Engineer: The target is a nuclease from Leptolyngbyaceae: MTQDSSDLITQLKAACDNLLWITESEHPFEAFCWQDQTASDLTDEQLLELTHHSIDTIVKTVDLDSFFEFVTQSQDWYSDEEIETMKKYQQLVATLKQHLTHLKVYRLGEIQLDIYIIGQTPNSHLAGITTKAVET

The starting minibinder is: NSSESERKLRKRYWRRMIRLLNKLQGADSREEKRRIIEELEALAEEFSREMHEPPGGFFASLMRRIRERLQ

Analyst: Every structure and binding outcome here is computed, not measured.

Engineer: What's the verdict on asparagine 22 to tyrosine with lysine 23 to histidine? In the binder's first helix, Asn22 packs against target Trp21 and hydrogen-bonds to target Ile22's backbone, while Lys23 bonds to target Thr136's backbone.

Analyst: Unfavorable: much weaker predicted binding than the starting design, our reference. Tyrosine reaches target Phe67 and histidine target Glu135, but the binder shifts, possibly to accommodate the rings.

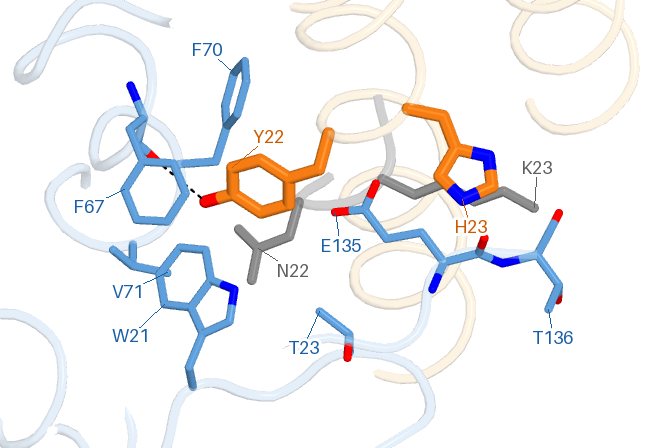
Asparagine 22 to tyrosine and lysine 23 to histidine, with old side chains gray, new ones orange, and target residues, including Trp21, Phe67 and Glu135, blue. In every panel, a dashed line is a polar contact in that particular model; the description keeps to bonds found in a majority of the models.

Engineer: Would arginine 10 to alanine with leucine 21 to glutamate be a gain or a loss? Arg10 hydrogen-bonds to target Trp77's backbone; Leu21 rests against target Phe70.

Analyst: A large predicted loss, with no reliable placement on the target. Removing a hydrogen bond and putting charge against an aromatic ring could both hurt.

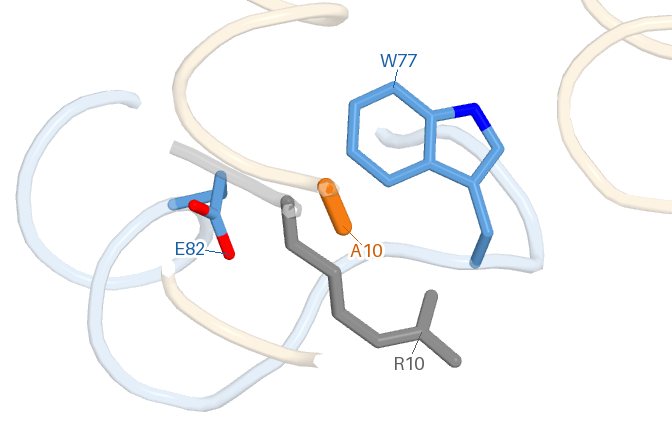
Arginine 10 to alanine, overlaid on the earlier pose, near target Trp77 and Glu82.

Engineer: Suppose I introduce leucine 21 to isoleucine, at that Phe70 contact, plus glutamate 53 to aspartate, in a loop grazing target Trp77. What happens?

Analyst: Predicted binding drops sharply. Isoleucine still meets Phe70, but binder Arg10 loses its backbone bond and binder Trp14 loses some packing.

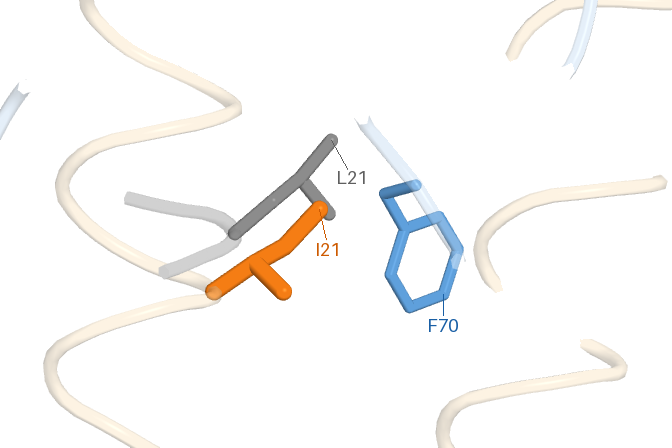
Leucine 21 to isoleucine beside target Phe70.

Engineer: Would pairing leucine 21 to isoleucine with arginine 7 to lysine give me a better binder? Arg7 only brushes target Glu81.

Analyst: No, a far worse one is predicted. Lysine makes no lasting contact, and binder Ile66 leaves target Phe70. Both isoleucine mutants fare badly, suggesting that branching near the backbone fits poorly here, though neither isolates it.

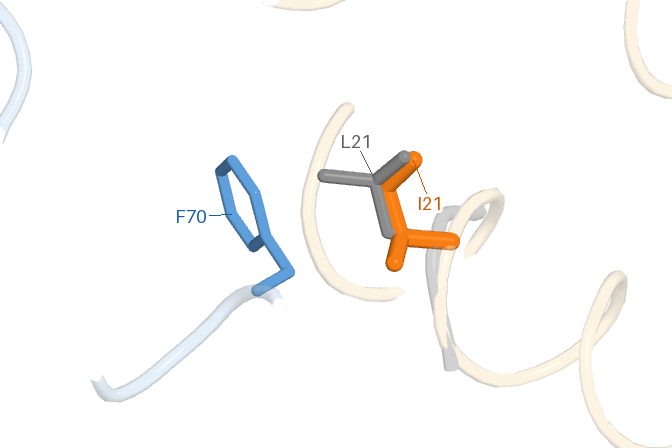
Leucine 21 to isoleucine with target Phe70.

Engineer: With arginine 10 to lysine, tryptophan 14 to phenylalanine and arginine 19 to lysine, would binding strengthen? Arg10 has its backbone bond, Trp14 sits among target Ile22, Trp77, Tyr78, Glu82 and Thr85, and Arg19 lies against target Thr23 and Glu24.

Analyst: No, it is expected to weaken greatly. The lysines form salt bridges with target Asp76 and Glu24, but the binder moves, leaving phenylalanine against target Gln75 and Trp77. New charge pairs apparently cannot offset the displacement.

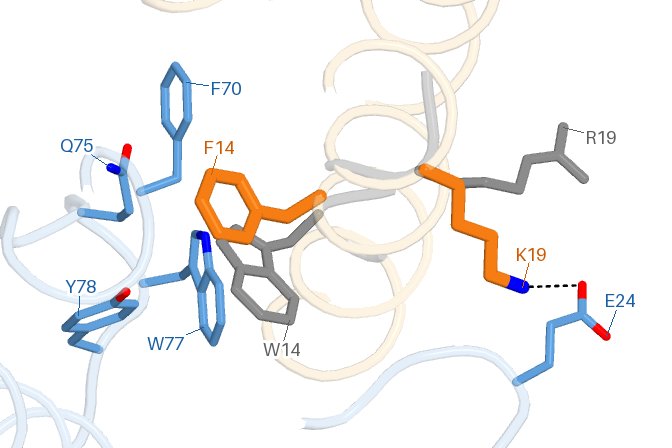
Tryptophan 14 to phenylalanine and arginine 19 to lysine near target Trp77 and Glu24, with the old binder overlaid on the new pose.

Engineer: Is arginine 10 to leucine with arginine 15 to isoleucine an improvement or a regression? Arg10 bonds to target Trp77, and Arg15 forms a salt bridge with target Glu26.

Analyst: A large predicted regression. Leucine packs against Trp77, isoleucine skims target Ile22, and the pose changes. Hydrocarbon side chains cannot replace the polar links that probably position this helix.

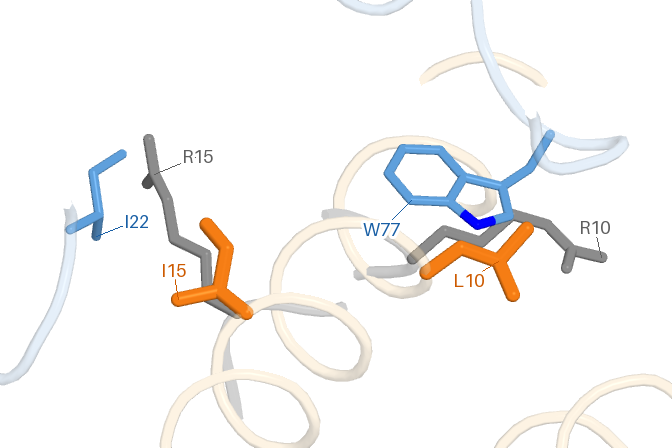
Arginine 10 to leucine and arginine 15 to isoleucine near target Trp77 and Ile22, with the old binder overlaid on the new pose.

Engineer: What's the verdict on tyrosine 13 to phenylalanine in the first helix and proline 55 to valine in a loop? Neither original residue consistently touches the target.

Analyst: Favorable: stronger predicted binding, making this the reference. Phe13 and binder Arg10 now pack against target Trp77, while Val55 makes no lasting contact. Dropping the hydroxyl may let the ring settle there, though valine could contribute indirectly.

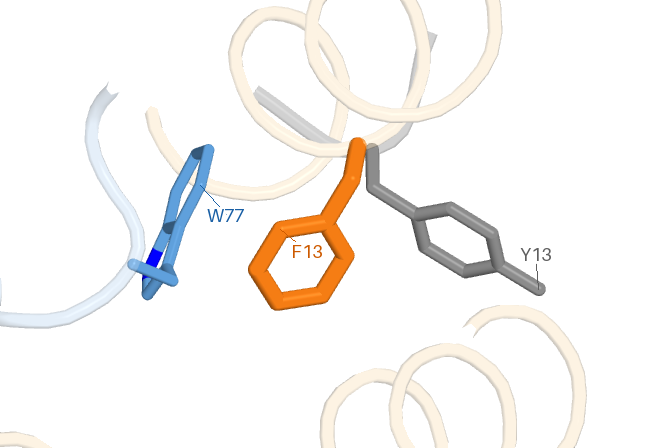
Tyrosine 13 to phenylalanine beside target Trp77.

Engineer: Gain or loss for arginine 7 to tyrosine with arginine 15 to leucine? In this reference they pair with target Glu81 and Glu26, respectively.

Analyst: A predicted loss. Tyrosine lies against Glu81 and leucine against target Ile22, but both salt bridges vanish. This acidic surface seems to prefer positive partners.

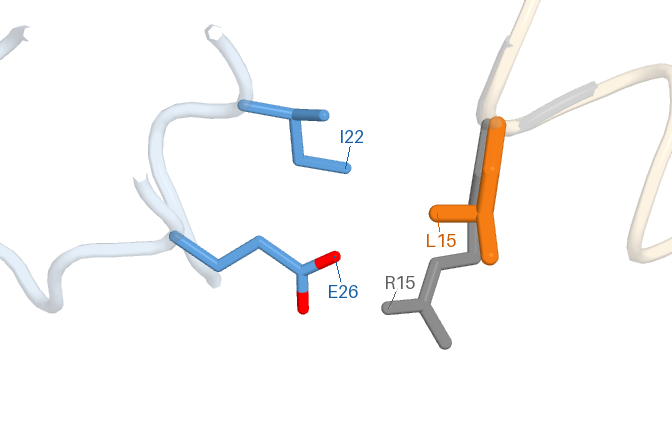
Arginine 15 to leucine near target Ile22 and Glu26.

Engineer: What happens with arginine 15 to tyrosine, asparagine 22 to serine and glutamine 25 to leucine? The first two contact target Glu26, Trp21 and Ile22; Gln25 packs against target Phe67 and bonds to target Ser66's backbone.

Analyst: Predicted binding falls steeply. In a shifted pose, tyrosine meets target Ile22, serine bonds to target Arg107 and Glu135, and leucine meets target Val62 and Ser66. Losing the salt bridge and both backbone bonds plausibly unseats the helix.

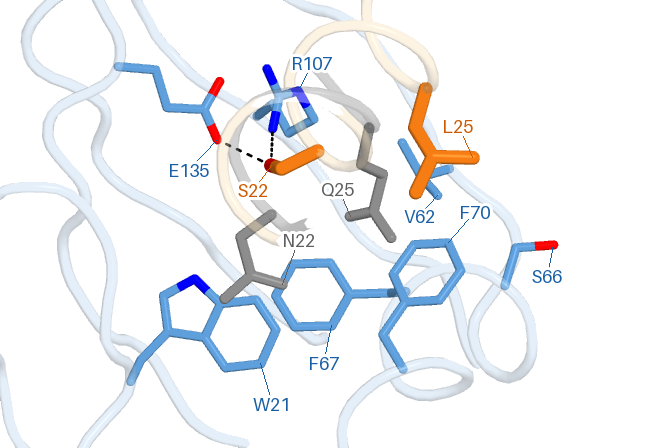
Glutamine 25 to leucine and asparagine 22 to serine near target Val62, Ser66, Arg107 and Glu135.

Engineer: Would phenylalanine 13 to tyrosine with glutamine 25 to histidine make a better binder? They currently touch target Trp77 and target Ser66 and Phe67, respectively.

Analyst: No, a worse one, by prediction. Histidine packs against Phe67 and bonds to its backbone, but tyrosine hardly reaches Trp77, and binder Arg10 loses its packing there. That again suggests the hydroxyl interferes.

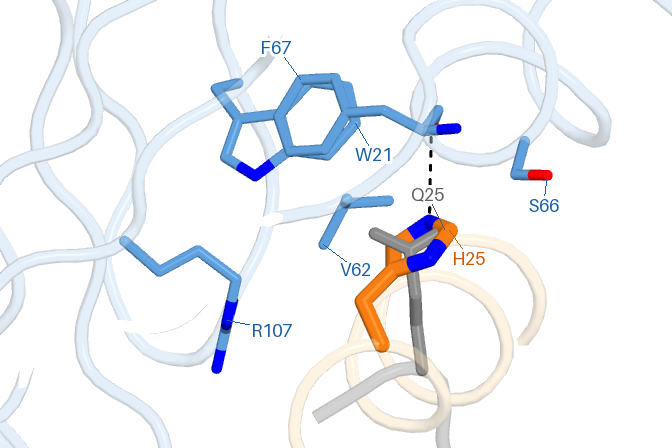
Glutamine 25 to histidine near target Ser66 and Phe67.

Engineer: Would arginine 10 to lysine with arginine 19 to methionine strengthen binding? Arg10 packs and bonds at target Trp77; Arg19 rests on target Thr23 and Glu24.

Analyst: No, predicted binding weakens greatly. Both replacements retain that packing, but the backbone bond disappears and the binder shifts. Every mutant replacing Arg10 fares badly, hinting that its guanidinium group is an anchor, although each carries other mutations.

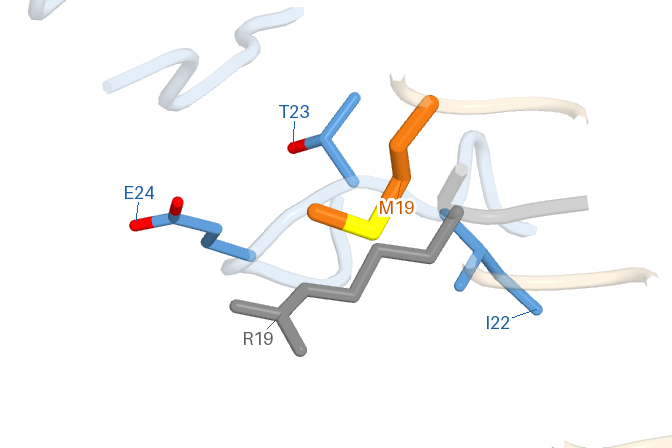
Arginine 19 to methionine near target Thr23 and Glu24.

Engineer: Improvement or regression for tryptophan 14 to phenylalanine, methionine 17 to alanine and phenylalanine 58 to threonine? Trp14 fills its site around target Tyr78, Met17 touches target Trp77 and Tyr78, and Phe58, in the third helix, touches target Asp76.

Analyst: A predicted improvement, and the new reference. Phe14 keeps much of the packing and Ala17 loses contact. Thr58 hydrogen-bonds to target Gln75 and Asp76, as do its neighbors' backbones. Smaller side chains may let the third helix approach this loop. Phe14 also appeared in a much poorer mutant, so context seems to matter.

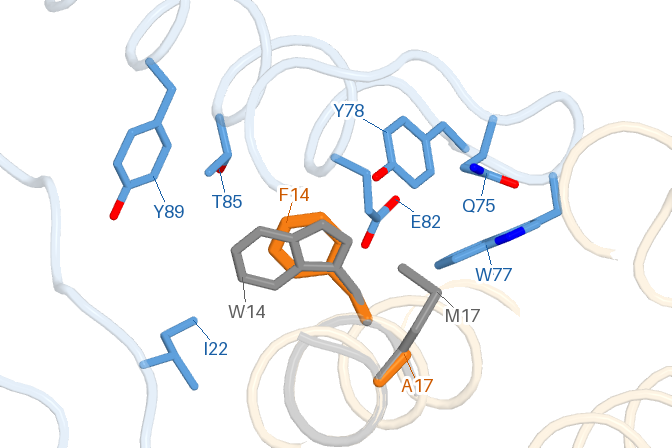
Tryptophan 14 to phenylalanine and methionine 17 to alanine near target Trp77, Tyr78 and Glu82.

Engineer: What's the verdict on asparagine 22 to tryptophan with arginine 65 to histidine? Asn22 holds target Trp21 and Ile22; Arg65 grazes target Gln73.

Analyst: Unfavorable: much weaker predicted binding. Tryptophan spreads across target Trp21, Phe67, Arg107 and Glu135, while histidine brushes target Glu69. The backbone bond to Ile22 is gone, and extra contact area apparently cannot compensate.

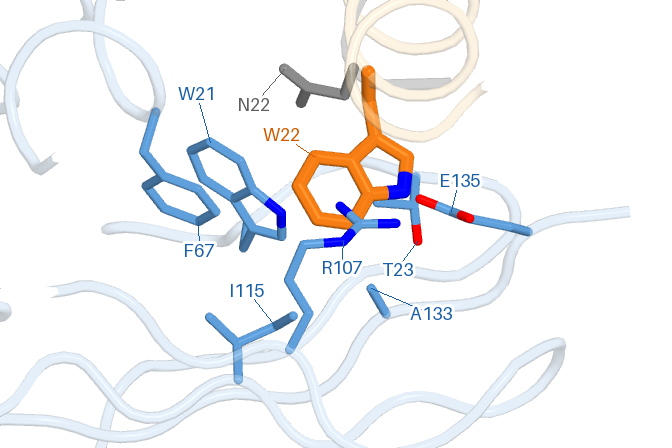
Asparagine 22 to tryptophan among target Trp21, Phe67, Arg107 and Glu135.

Engineer: Gain or loss for phenylalanine 13 to aspartate with arginine 69 to glutamine? Phe13 packs against target Trp77; binder Arg69 pairs with target Glu69.

Analyst: A large predicted loss, with no dependable pose. The mutations remove an aromatic contact and a salt bridge, and the added negative charge may repel this acidic target.

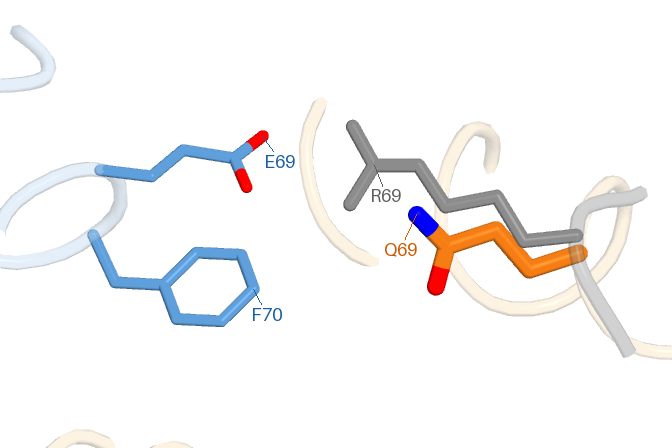
Arginine 69 to glutamine, overlaid on the earlier pose, near target Glu69 and Phe70.

Engineer: What if I introduce glycine 56 to asparagine and leucine 62 to glutamate? The loop glycine skims target Asp76; Leu62 covers target Phe70.

Analyst: Predicted binding decreases. Asparagine has no lasting contact, and glutamate merely grazes target Gln75. Phe70 probably needs a nonpolar partner.

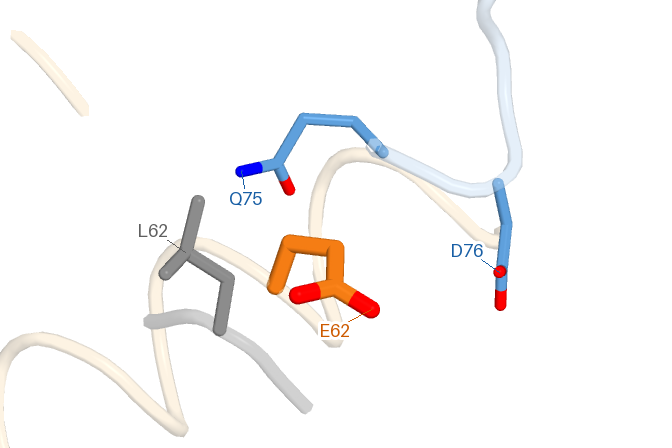
Leucine 62 to glutamate near target Gln75 and Asp76, with the old binder overlaid on the new pose.

Engineer: Would phenylalanine 13 to tyrosine, asparagine 22 to methionine and aspartate 28 to glycine give a better binder? They contact target Trp77, Trp21 and Ile22, and Lys60, the last through a salt bridge.

Analyst: No, a far worse one is predicted, without a trustworthy pose. Methionine lacks asparagine's hydrogen-bonding amide and glycine has no charge, but the blame cannot be apportioned.

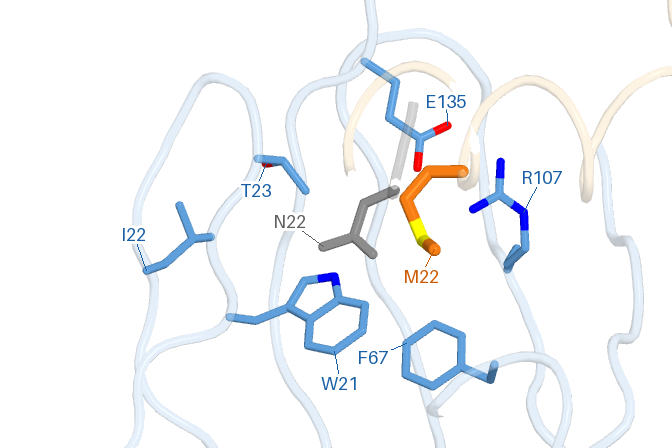
Asparagine 22 to methionine near target Trp21 and Ile22.

Engineer: Would glycine 26 to alanine with aspartate 28 to glutamate strengthen binding? Gly26 lightly touches target Arg107 and Glu135; Asp28, in the following loop, pairs with target Lys60.

Analyst: Yes, predicted binding strengthens, and this becomes the reference. Glutamate keeps the salt bridge and adds packing against Lys60, though binder Gln25 loses its backbone bonds. Alanine's contacts stay marginal. Longer reach or a steadier helix could explain the gain.

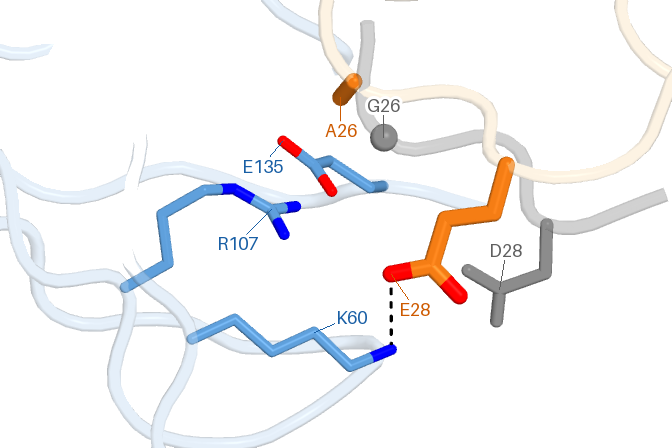
Aspartate 28 to glutamate and glycine 26 to alanine near target Lys60, Arg107 and Glu135.

Engineer: Improvement or regression for glutamine 25 to glutamate with phenylalanine 59 to tryptophan? Gln25 lies against target Phe67 and Phe70; Phe59's backbone bonds to target Gln75.

Analyst: A large predicted regression. The binder shifts, glutamate moves to target Val62 and Ser66, and tryptophan loses contact. Charge beside the aromatic patch or bulk near the loop may be responsible.

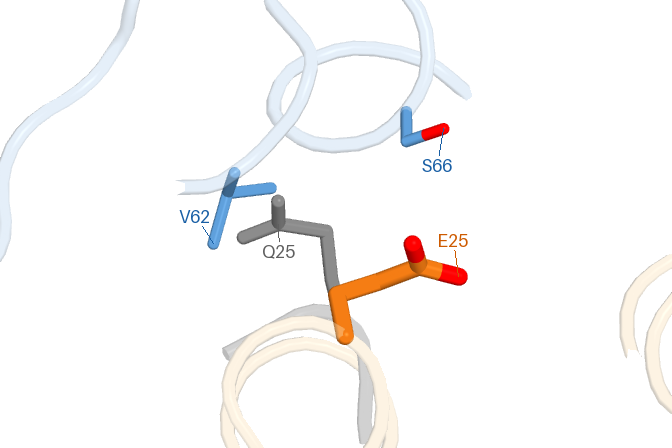
Glutamine 25 to glutamate near target Val62 and Ser66, with the old binder overlaid on the new pose.

Engineer: What's the verdict on lysine 11 to alanine with phenylalanine 14 to tryptophan? Lys11 brushes target Glu81 and Glu82; Phe14 packs against target Trp77, Tyr78, Glu82 and Thr85.

Analyst: Unfavorable: weaker predicted binding. Alanine's backbone bonds to Glu82, and tryptophan additionally reaches target Ile22 and Tyr89. Binder Glu28 loses packing and binder Arg65 a hydrogen bond, but the contacts offer no clear explanation.

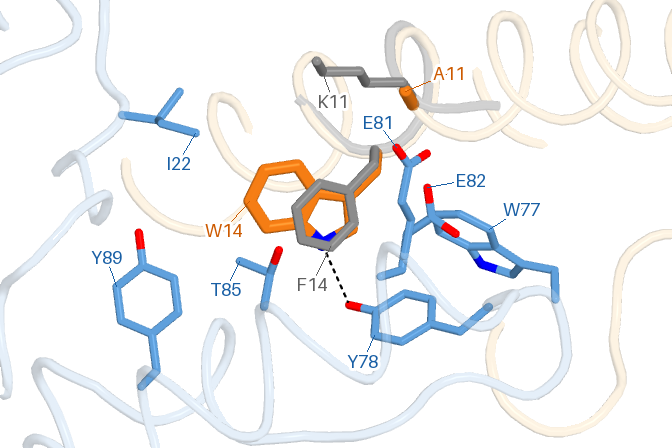
Phenylalanine 14 to tryptophan and lysine 11 to alanine near target Ile22, Tyr78, Glu82 and Tyr89.

Engineer: Which design comes out best?

Analyst: The one carrying Phe13, Phe14, Ala17, Ala26, Glu28, Val55 and Thr58, with a confidently modelled interface and far better predicted binding than the start: NSSESERKLRKRFFRRAIRLLNKLQAAESREEKRRIIEELEALAEEFSREMHEPVGGTFASLMRRIRERLQ

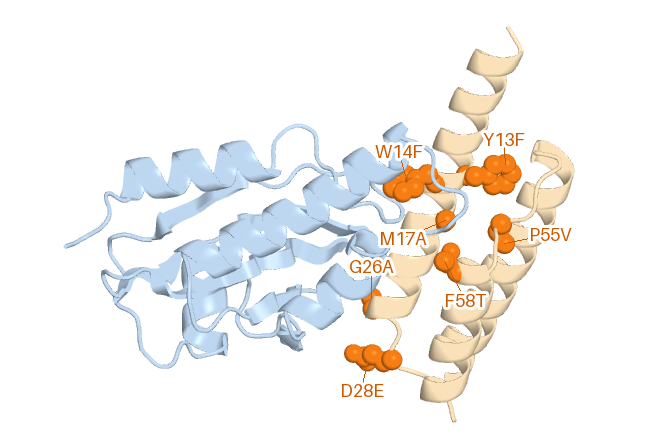
The final complex, with the target pale blue, the binder pale orange and changed side chains as orange spheres.

Engineer: What does this target want from a binder?

Analyst: The predictions favor nonpolar cover for two aromatic sites: binder Phe13 and Phe14 around target Trp77 and Tyr78, and binder Leu21, Leu62 and Ile66 against target Phe70, with neutral Gln25 alongside. They favor hydrogen bonds to the target's backbone from binder Arg10, Asn22 and Thr58, with small Ala17 possibly making room. Binder arginines 7, 15, 19 and 69 match target glutamates, and binder Glu28 matches target Lys60.

They disfavor acidic residues at the aromatic sites, tyrosine at binder position 13, isoleucine at 21, and trading Arg10, Arg15 or Asn22 for extra packing. Since the mutations come in groups, these single-position preferences remain inferences.